Fitting an antibody to a winged helix-turn-helix protein

A surface that mixes aromatic rings, aliphatic side chains and charges poses an awkward problem: a binder must cover the oily parts without stripping water from charged groups it cannot pair. This largely helical site on a winged helix-turn-helix domain-containing protein from Methanonatronarchaeum presented that problem to an antibody Fv. All structures and effects on binding described here were computed, and none was tested experimentally.

Target sequence: MKKRSEWEIYHDILESLATNGSMKKTSLMHDIHMSWKPFNNHFGYLTKKGFIEQNGDSYKLTENGKELQNYKLTENGKELQKNLRHIKKTLR

Starting antibody: VH: QVQLVQSGAEVKKPGASVKVSCKAFGYSFTLFAIHWVRQAPGQGLEWVGWIVPYNGNTNYAQKFQGRVTMTRDTSISTAYMELSRLRSDDTAVYYCARDFYLFFGGWIWGQGTMVTVSS VL: DIQMTQSPSSVSASVGDRVTIACRASESISNYLNWYQQRPGKAPQLLIYAASNLESGVPSRFSGSGSGTDFTLTINSLQPEDFATYYCQQSSDDSTTFGGGTKLEIK

The two are predicted to dock like this:
């Protein structure tokens, strides 16, 4: 089992939804290889703060969630900054 | 530069309402929640609530339920806090602060807005 | 809402002293506890996040410890600029609550 930083966990959740589109909560949990309790905490935060929304029995990224993917953690690990390489790719 | 700039000081009479603005610069406004925190003269910090600018969802401290309304205008990257039925113990400096994400306490604070309620 | 009890409410101390400030939560908040310093007329400044992590630019004489319900801020070898008010803040749920503050005054 791989230990991830808090930002890596959020990013993995966002990436899974971006790649797979709308997913059931349990499928997402398995796709990112997390146990239920820590997954629920991170998923709950992302939903509550408007990055993920319910779509029927499944969940998908909001536009705000898609925007968050354009960010990366700074070298000091304390701030998010725009990921210029990712942004250039998406503008093509 | 990430920065929050608040509206100027207000003097109000008891029973009136006040609306404080908080304009964000240097980041994507919809990405992070805005908190409001107040501090009465000589007193501690008191959390009022937060707003999620993306969808307008709010969460208010129980003490302020029914008197506070938080809104935003995403077209001008501005959050608002309105407090109604003012009374003298609402006299305080009101701060807005952008949160970073839940687990880090790296809030960016506005300069504060003094609201004075006096007859 | 989670209640945060901070003690003492004030401390008189001299430059060079070691000061310890306590904060207790009404229920477990894991390590989701921040410490702030506030000078008069200024917005609060973050010192410690996640109970024990020093914010960038904060002097190493500041340290935080604890988890669950009991937390401590320690200032070793007080400097003149450390005379301010200190607040703890919990961030473990939807709400956010602050401790009542500790005013650190020069003796």
């Amino acid at each position: 089992m791989k230990k991830r930083s808090e930002w890596e966990i959020y990013h993995d959740i966002l990436e899974s939804l971006a790649t797979n589109g709308s997913m059931k909560k349990t499928s997402l949990m398995h796709d990112i290889h997390m146990s239920w309790k820590p997954f629920n905490n991170h998923f709950g935060y992302l939903t509550k703060k408007g990055f993920i929304e319910q779509n029927g029995d499944s969940y998908k990224l909001t536009e705000n969630g898609k925007e968050l993917q354009n960010y990366k953690l700074t070298e000091n690990g304390k701030e998010l900054q725009k990921n210029l390489r990712h942004i250039k790719k998406t503008l093509r | 530069q990430v920065q929050l700039v608040q509206s100027g000081a207000e003097v109000k009479k008891p029973g009136a309402s006040v609306k404080v603005s908080c304009k964000a610069f240097g980041y994507s406004f919809t990405l992070f929640a805005i908190h409001w925190v107040r501090q009465a003269p000589g007193q501690g910090l008191e959390w009022v609530g937060w707003i999620v600018p993306y969808n307008g969802n709010t969460n208010y401290a129980q003490k302020f339920q029914g008197r506070v309304t938080m809104t935003r205008d995403t077209s001008i990257s501005t959050a608002y806090m309105e407090l109604s039925r003012l009374r003298s113990d609402d006299t305080a400096v009101y701060y807005c602060a952008r949160d970073f994400y839940l687990f880090f306490g790296g809030w960016i604070w506005g300069q504060g807005t003094m609201v004075t309620v006096s007859s | 809402d989670i209640q945060m009890t901070q003690s003492p409410s004030s401390v008189s101390a001299s430059v060079g002293d070691r000061v310890t400030i306590a904060c207790r939560a009404s229920e477990s908040i894991s390590n989701y506890l921040n410490w702030y310093q506030q000078r008069p007329g200024k917005a609060p400044q973050l010192l410690i996040y996640a109970a024990s992590n020093l914010e960038s630019g904060v002097p190493s004489r500041f340290s935080g410890s604890g988890s669950g319900t009991d937390f401590t801020l320690t200032i070793n070898s007080l400097q003149p600029e450390d005379f301010a008010t200190y607040y703890c803040q919990q961030s473990s749920d939807d709400s956010t609550t602050f401790g009542g503050g500790t005013k650190l005054e020069i003796k």

Antibody residues carry H: for the heavy chain or L: for the light chain, and target residues have no prefix. Numbering is sequential along each chain. Each variant was made from, and compared with, the best design so far, called the incumbent.

The first variant, H:L31→Y with H:A33→Y, seemed a weaker binder when modelled with the target. In CDR-H1, the leucine had rested against E67, L68 and Y71, while the alanine had just grazed K49. The variant could not be placed reliably. Two larger rings may have crowded the interface, and the starting design was kept.

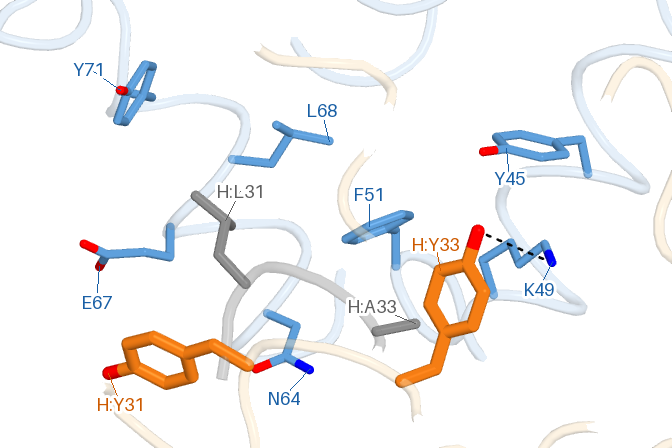
H:L31→Y and H:A33→Y are shown with K49, E67, L68 and Y71, with old side chains gray, new ones orange and target residues blue. Each close-up shows one of several predicted models, with close polar atoms joined by dashes; the text follows the consensus of the predictions, so the two can differ.

The variant carrying H:Y101→F and L:D93→W was predicted to bind more avidly, and became the incumbent. In CDR-H3, the tyrosine had touched Y10 and Y45; phenylalanine, lacking the hydroxyl, also reached W7 and L68. In CDR-L3, tryptophan met Y45 and K48 where aspartate had made no lasting contact. K48 also gained packing from H:W50 and lost it from L:D94. Broader nonpolar burial plausibly helped, though this comparison could not divide the credit.

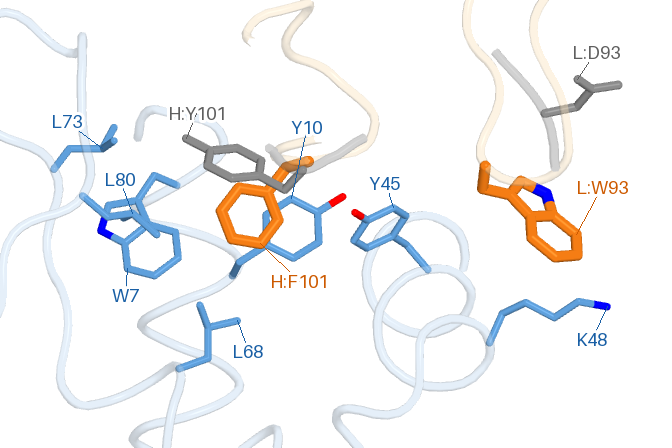
H:Y101→F and L:D93→W are shown with W7, Y10, Y45, K48 and L68.

As a result of H:A33→D and L:W93→D, predicted affinity was lost, and both were discarded. The pair removed the ring lying against Y45 and K48 and put an acid where alanine had brushed K49. No dependable structure emerged, so there was no evidence that this acid paired with the lysine.

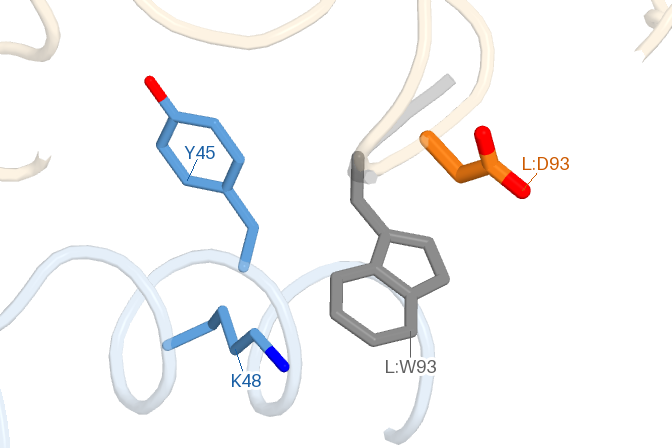
L:W93→D is shown with Y45 and K48, with the variant laid onto the earlier design's pose.

The H:Y54→Q variant, modelled in complex, seemed no different as a binder and was not adopted. The CDR-H2 tyrosine had covered G50, T62 and N64, which glutamine only skimmed. That packing apparently contributed little, a reminder that a visible contact need not be an important one.

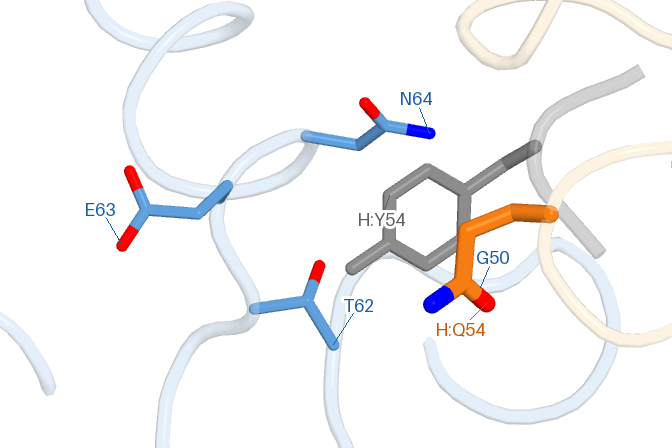
H:Y54→Q is shown with G50, T62 and N64.

With H:V52→P, the antibody was expected to bind far less avidly than the incumbent. The CDR-H2 valine had leaned against K49, and its replacement left no trustworthy model of the complex. Proline restricts the backbone and lacks an amide hydrogen, so it may have distorted the loop. Valine stayed.

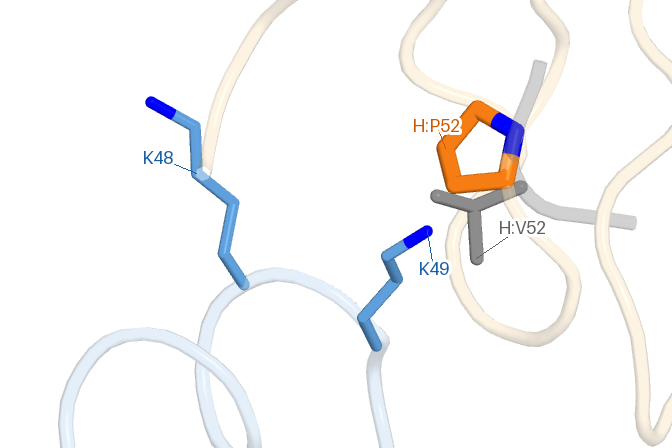
H:V52→P is shown with K48 and K49.

Together, H:F32→Y and H:V52→I lowered computed affinity and were dropped. The CDR-H1 phenylalanine had no consistent target contact, whereas the valine touched K49. Isoleucine's extra carbon might have fitted poorly, but the variant's placement was uncertain, and the new hydroxyl could equally have been responsible.

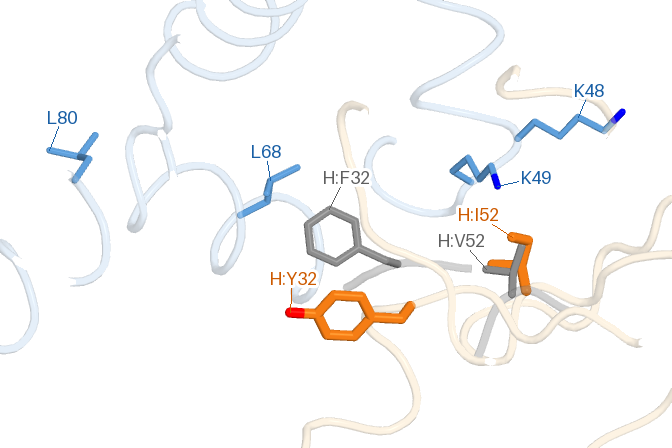
H:V52→I and H:F32→Y are shown with K48, K49, L68 and L80.

The variant combining H:V52→T and H:F101→E appeared a weaker binder in the model, so the incumbent stood. Both mutations made nonpolar contact residues polar: the valine beside K49, and the phenylalanine among W7, Y10, Y45 and L68. With two changes and no reliable pose, the loss could not be assigned to either.

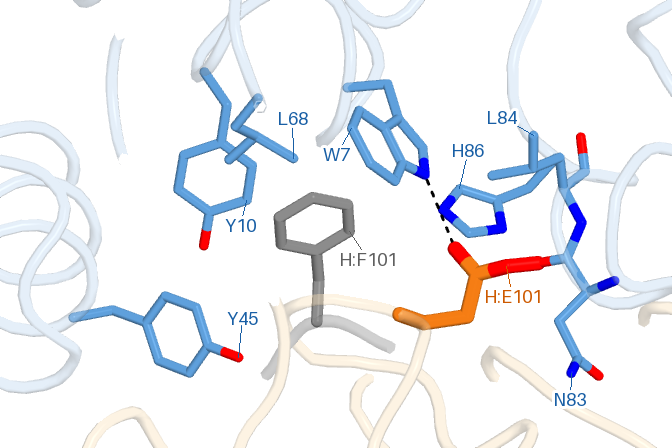
H:F101→E is shown with W7, Y10, Y45 and L68.

The L:S56→H and L:W93→D variant was predicted to bind about as well as the incumbent, which was retained. Neither serine nor histidine in CDR-L2 engaged the target steadily, and aspartate gave up the tryptophan's contacts with Y45 and K48. The tryptophan therefore looked dispensable in this setting, suggesting that H:Y101→F had driven the earlier gain and H:A33→D the subsequent loss.

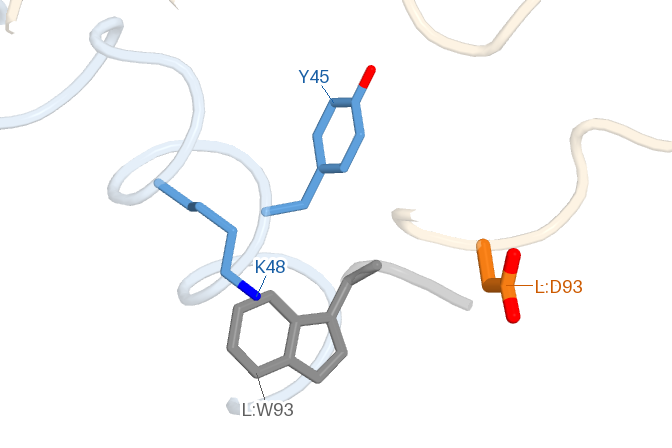
L:W93→D is shown with Y45 and K48.

Through H:F100→L and H:F101→E, predicted affinity rose greatly, giving a new incumbent. Leucine kept the contact with L80. Glutamate traded the ring's packing for a salt bridge and packing with K49, a hydrogen bond to Y45 and a backbone hydrogen bond with W7. The antibody also shifted on the target: H:N55 hydrogen-bonded to the K48 backbone, while H:L102 reached L46 and formed a backbone hydrogen bond with target residue H11.

A carboxylate can repay the cost of leaving water when it finds both a positive charge and a donor, as it apparently did here. Yet the same glutamate had appeared in a losing variant beside H:V52→T. Either threonine had masked its benefit, or that benefit depended on H:L100.

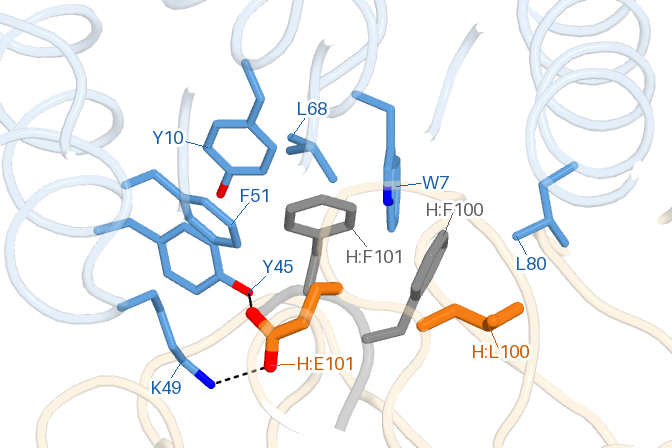
H:F101→E and H:F100→L are shown with W7, Y45, K49 and L80.

Modelled with the target, the H:L100→Y and H:F104→L variant seemed a much weaker binder and was rejected. Tyrosine failed to hold L80, and the new leucine kept W7 but lost I87. Between them, H:L102 lost its links to target residues H11 and L46, and H:F103 left Y71, suggesting that much of CDR-H3 had been unseated.

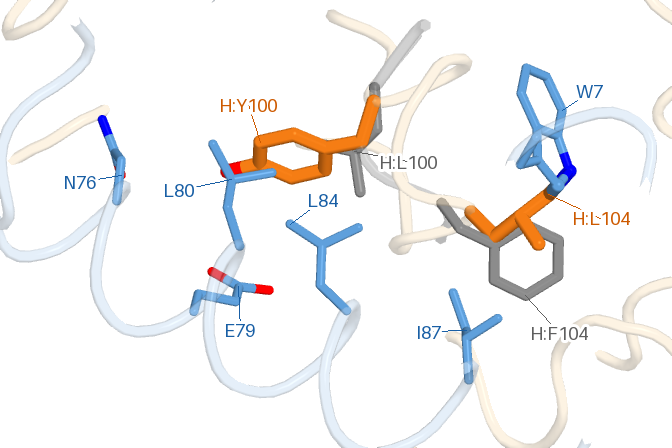
H:F104→L and H:L100→Y are shown with W7, L80, L84 and I87.

The H:G105→S variant was expected to bind less avidly, so glycine remained. It had made no regular target contact, whereas serine lightly touched N83. Although H:F32 gained L68, the hydrogen bond from H:E101 to Y45 disappeared, as did packing of H:L102 with L46 and L:N31 with target residue L91. Glycine's backbone freedom may have helped CDR-H3 settle.

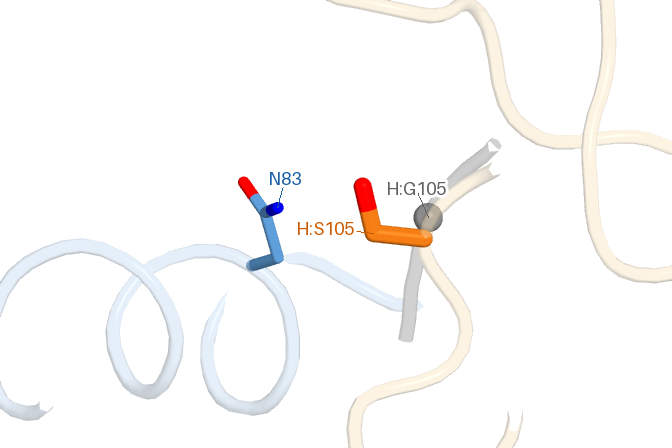
H:G105→S is shown with N83.

As a result of H:F104→P, computed affinity was gained, and this variant became the incumbent. Proline retained the phenylalanine's contacts with W7 and I87 and added N83 and L84. W7 also gained a backbone hydrogen bond with H:F103 and packing from L:A50 and L:W93. Contacts of H:F103 with Q81 and L:N31 with target residue L91 were lost, along with a hydrogen bond from L:Y32 to E6. The compact, rigid ring probably let the loop sit closer around W7.

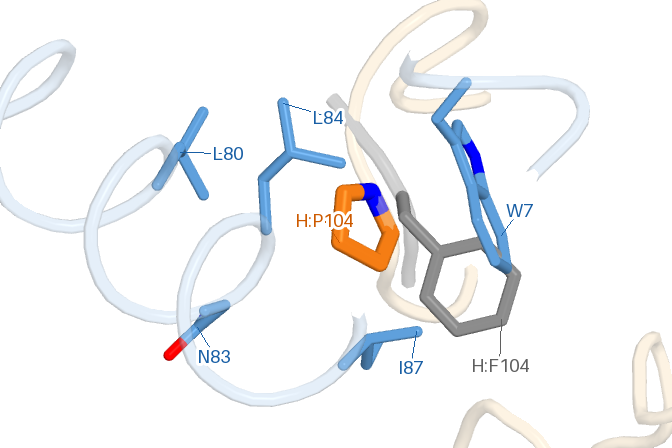
H:F104→P is shown with W7, N83, L84 and I87.

The H:N55→I and H:F103→Y variant looked a far weaker binder when modelled, and was set aside. Isoleucine could not supply asparagine's side-chain hydrogen bond to the K48 backbone. Tyrosine added a hydroxyl to a ring lodged among target residues H11, L68, Y71 and L80. Either could have been costly, but no credible pose was available to distinguish them.

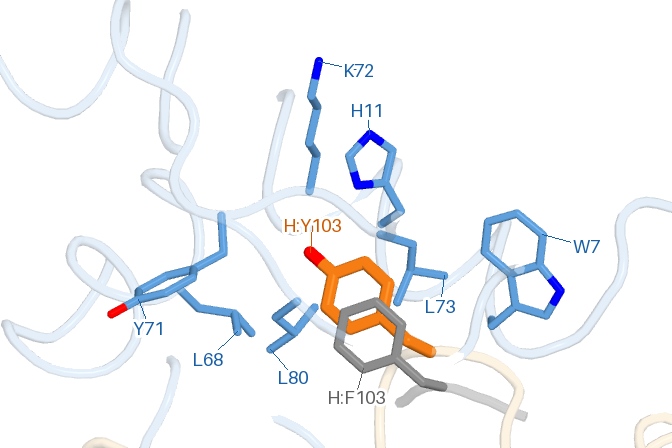
H:F103→Y is shown with target residues W7, H11, L68, Y71 and L80.

With H:P104→L, binding was predicted to be much less avid, and proline was kept. Leucine touched W7 and I87 but missed N83 and L84. W7 lost its hydrogen bond with H:F103 and its contact with L:A50, and L:W93 left E6. The contacts with target residues Q81 and L91 returned, apparently without compensating. Hydrophobicity alone thus seemed insufficient at this position.

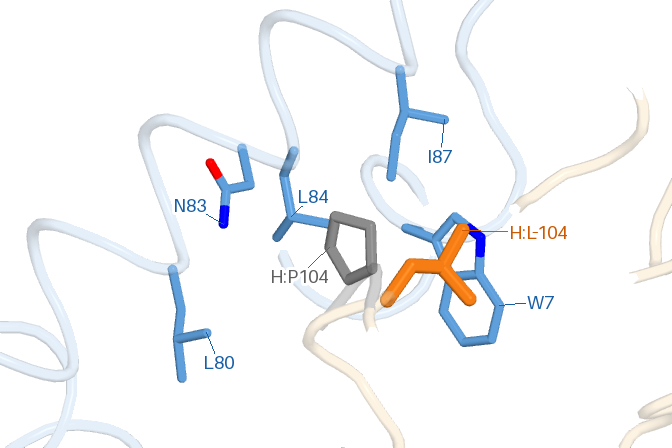
H:P104→L is shown with W7, N83, L84 and I87.

The mutations L:Y32→W and L:W93→I reduced predicted affinity and were not carried forward. In CDR-L1, tryptophan preserved packing with E6 and W7 but lost tyrosine's hydrogen bond to the E6 backbone. Isoleucine maintained none of L:W93's contacts with E6, W7, Y10 and Y45. That once dispensable ring may have become useful in the shifted pose, although the lost hydrogen bond could also explain the result.

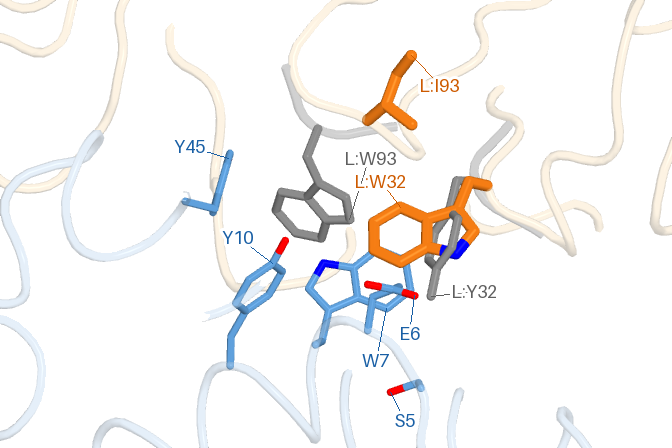
L:W93→I and L:Y32→W are shown with E6, W7, Y10 and Y45.

The H:V52→D variant, modelled in complex, seemed a far weaker binder, leaving the incumbent unchanged. An acid near K49 might look attractive, but no convincing bound arrangement resulted. Valine had probably been packing against the lysine's hydrocarbon stem, a poor partner for a carboxylate, while H:E101 already paired with its charge.

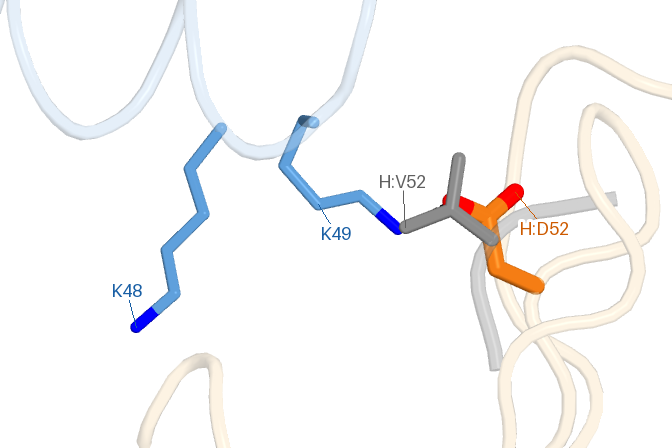
H:V52→D is shown with K48 and K49.

The H:S28→T and H:P104→F variant was predicted to bind far less avidly and was discarded. In CDR-H1, threonine only grazed E67, where serine had had no steady partner. Phenylalanine behaved much like leucine: contacts with target residues Q81 and L91 returned elsewhere, but it missed N83 and L84, and W7 lost the H:F103 hydrogen bond and L:A50 packing. This resemblance pointed to removal of proline as the likelier cause.

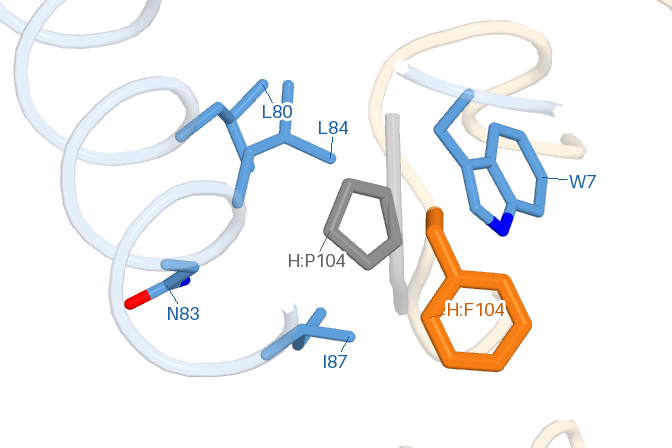
H:P104→F is shown with W7, N83, L84 and I87.

The best design overall was the incumbent established by H:F104→P. Relative to the start it carried H:F100→L, H:Y101→E, H:F104→P and L:D93→W, and it was predicted to bind far better, with a confidently modelled interface.

Final antibody: VH: QVQLVQSGAEVKKPGASVKVSCKAFGYSFTLFAIHWVRQAPGQGLEWVGWIVPYNGNTNYAQKFQGRVTMTRDTSISTAYMELSRLRSDDTAVYYCARDLELFPGGWIWGQGTMVTVSS VL: DIQMTQSPSSVSASVGDRVTIACRASESISNYLNWYQQRPGKAPQLLIYAASNLESGVPSRFSGSGSGTDFTLTINSLQPEDFATYYCQQSSWDSTTFGGGTKLEIK

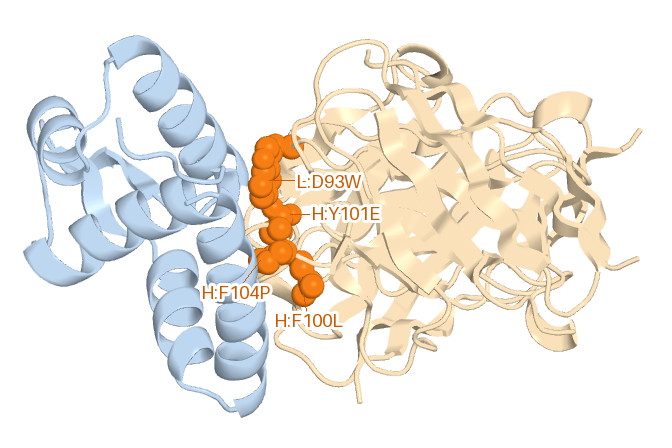
The whole final complex is shown with the target pale blue, the binder pale orange and side chains that differ from the start as orange spheres.

The predictions favored an interface carried by CDR-H3: leucine at H:100 against L80, glutamate at H:101 paired with K49 and Y45, nonpolar H:L102 and H:F103 combining packing with backbone hydrogen bonds, and compact proline at H:104 among W7, N83, L84 and I87, followed by glycine. The leucine and glutamate were supported only as a pair. Around this loop, the favored design kept a small nonpolar valine at H:52 against K49, hydrogen-bond donors at H:55 and L:32 facing the target backbone, and an aromatic ring at L:93, although evidence for those last three came from paired mutations. H:54 accepted either tyrosine or glutamine.

The predictions argued most clearly against proline or aspartate at H:52, larger hydrophobic side chains at H:104 and serine at H:105. More tentatively, they discouraged enlarging H:A33 or placing tyrosine at H:100 or H:103.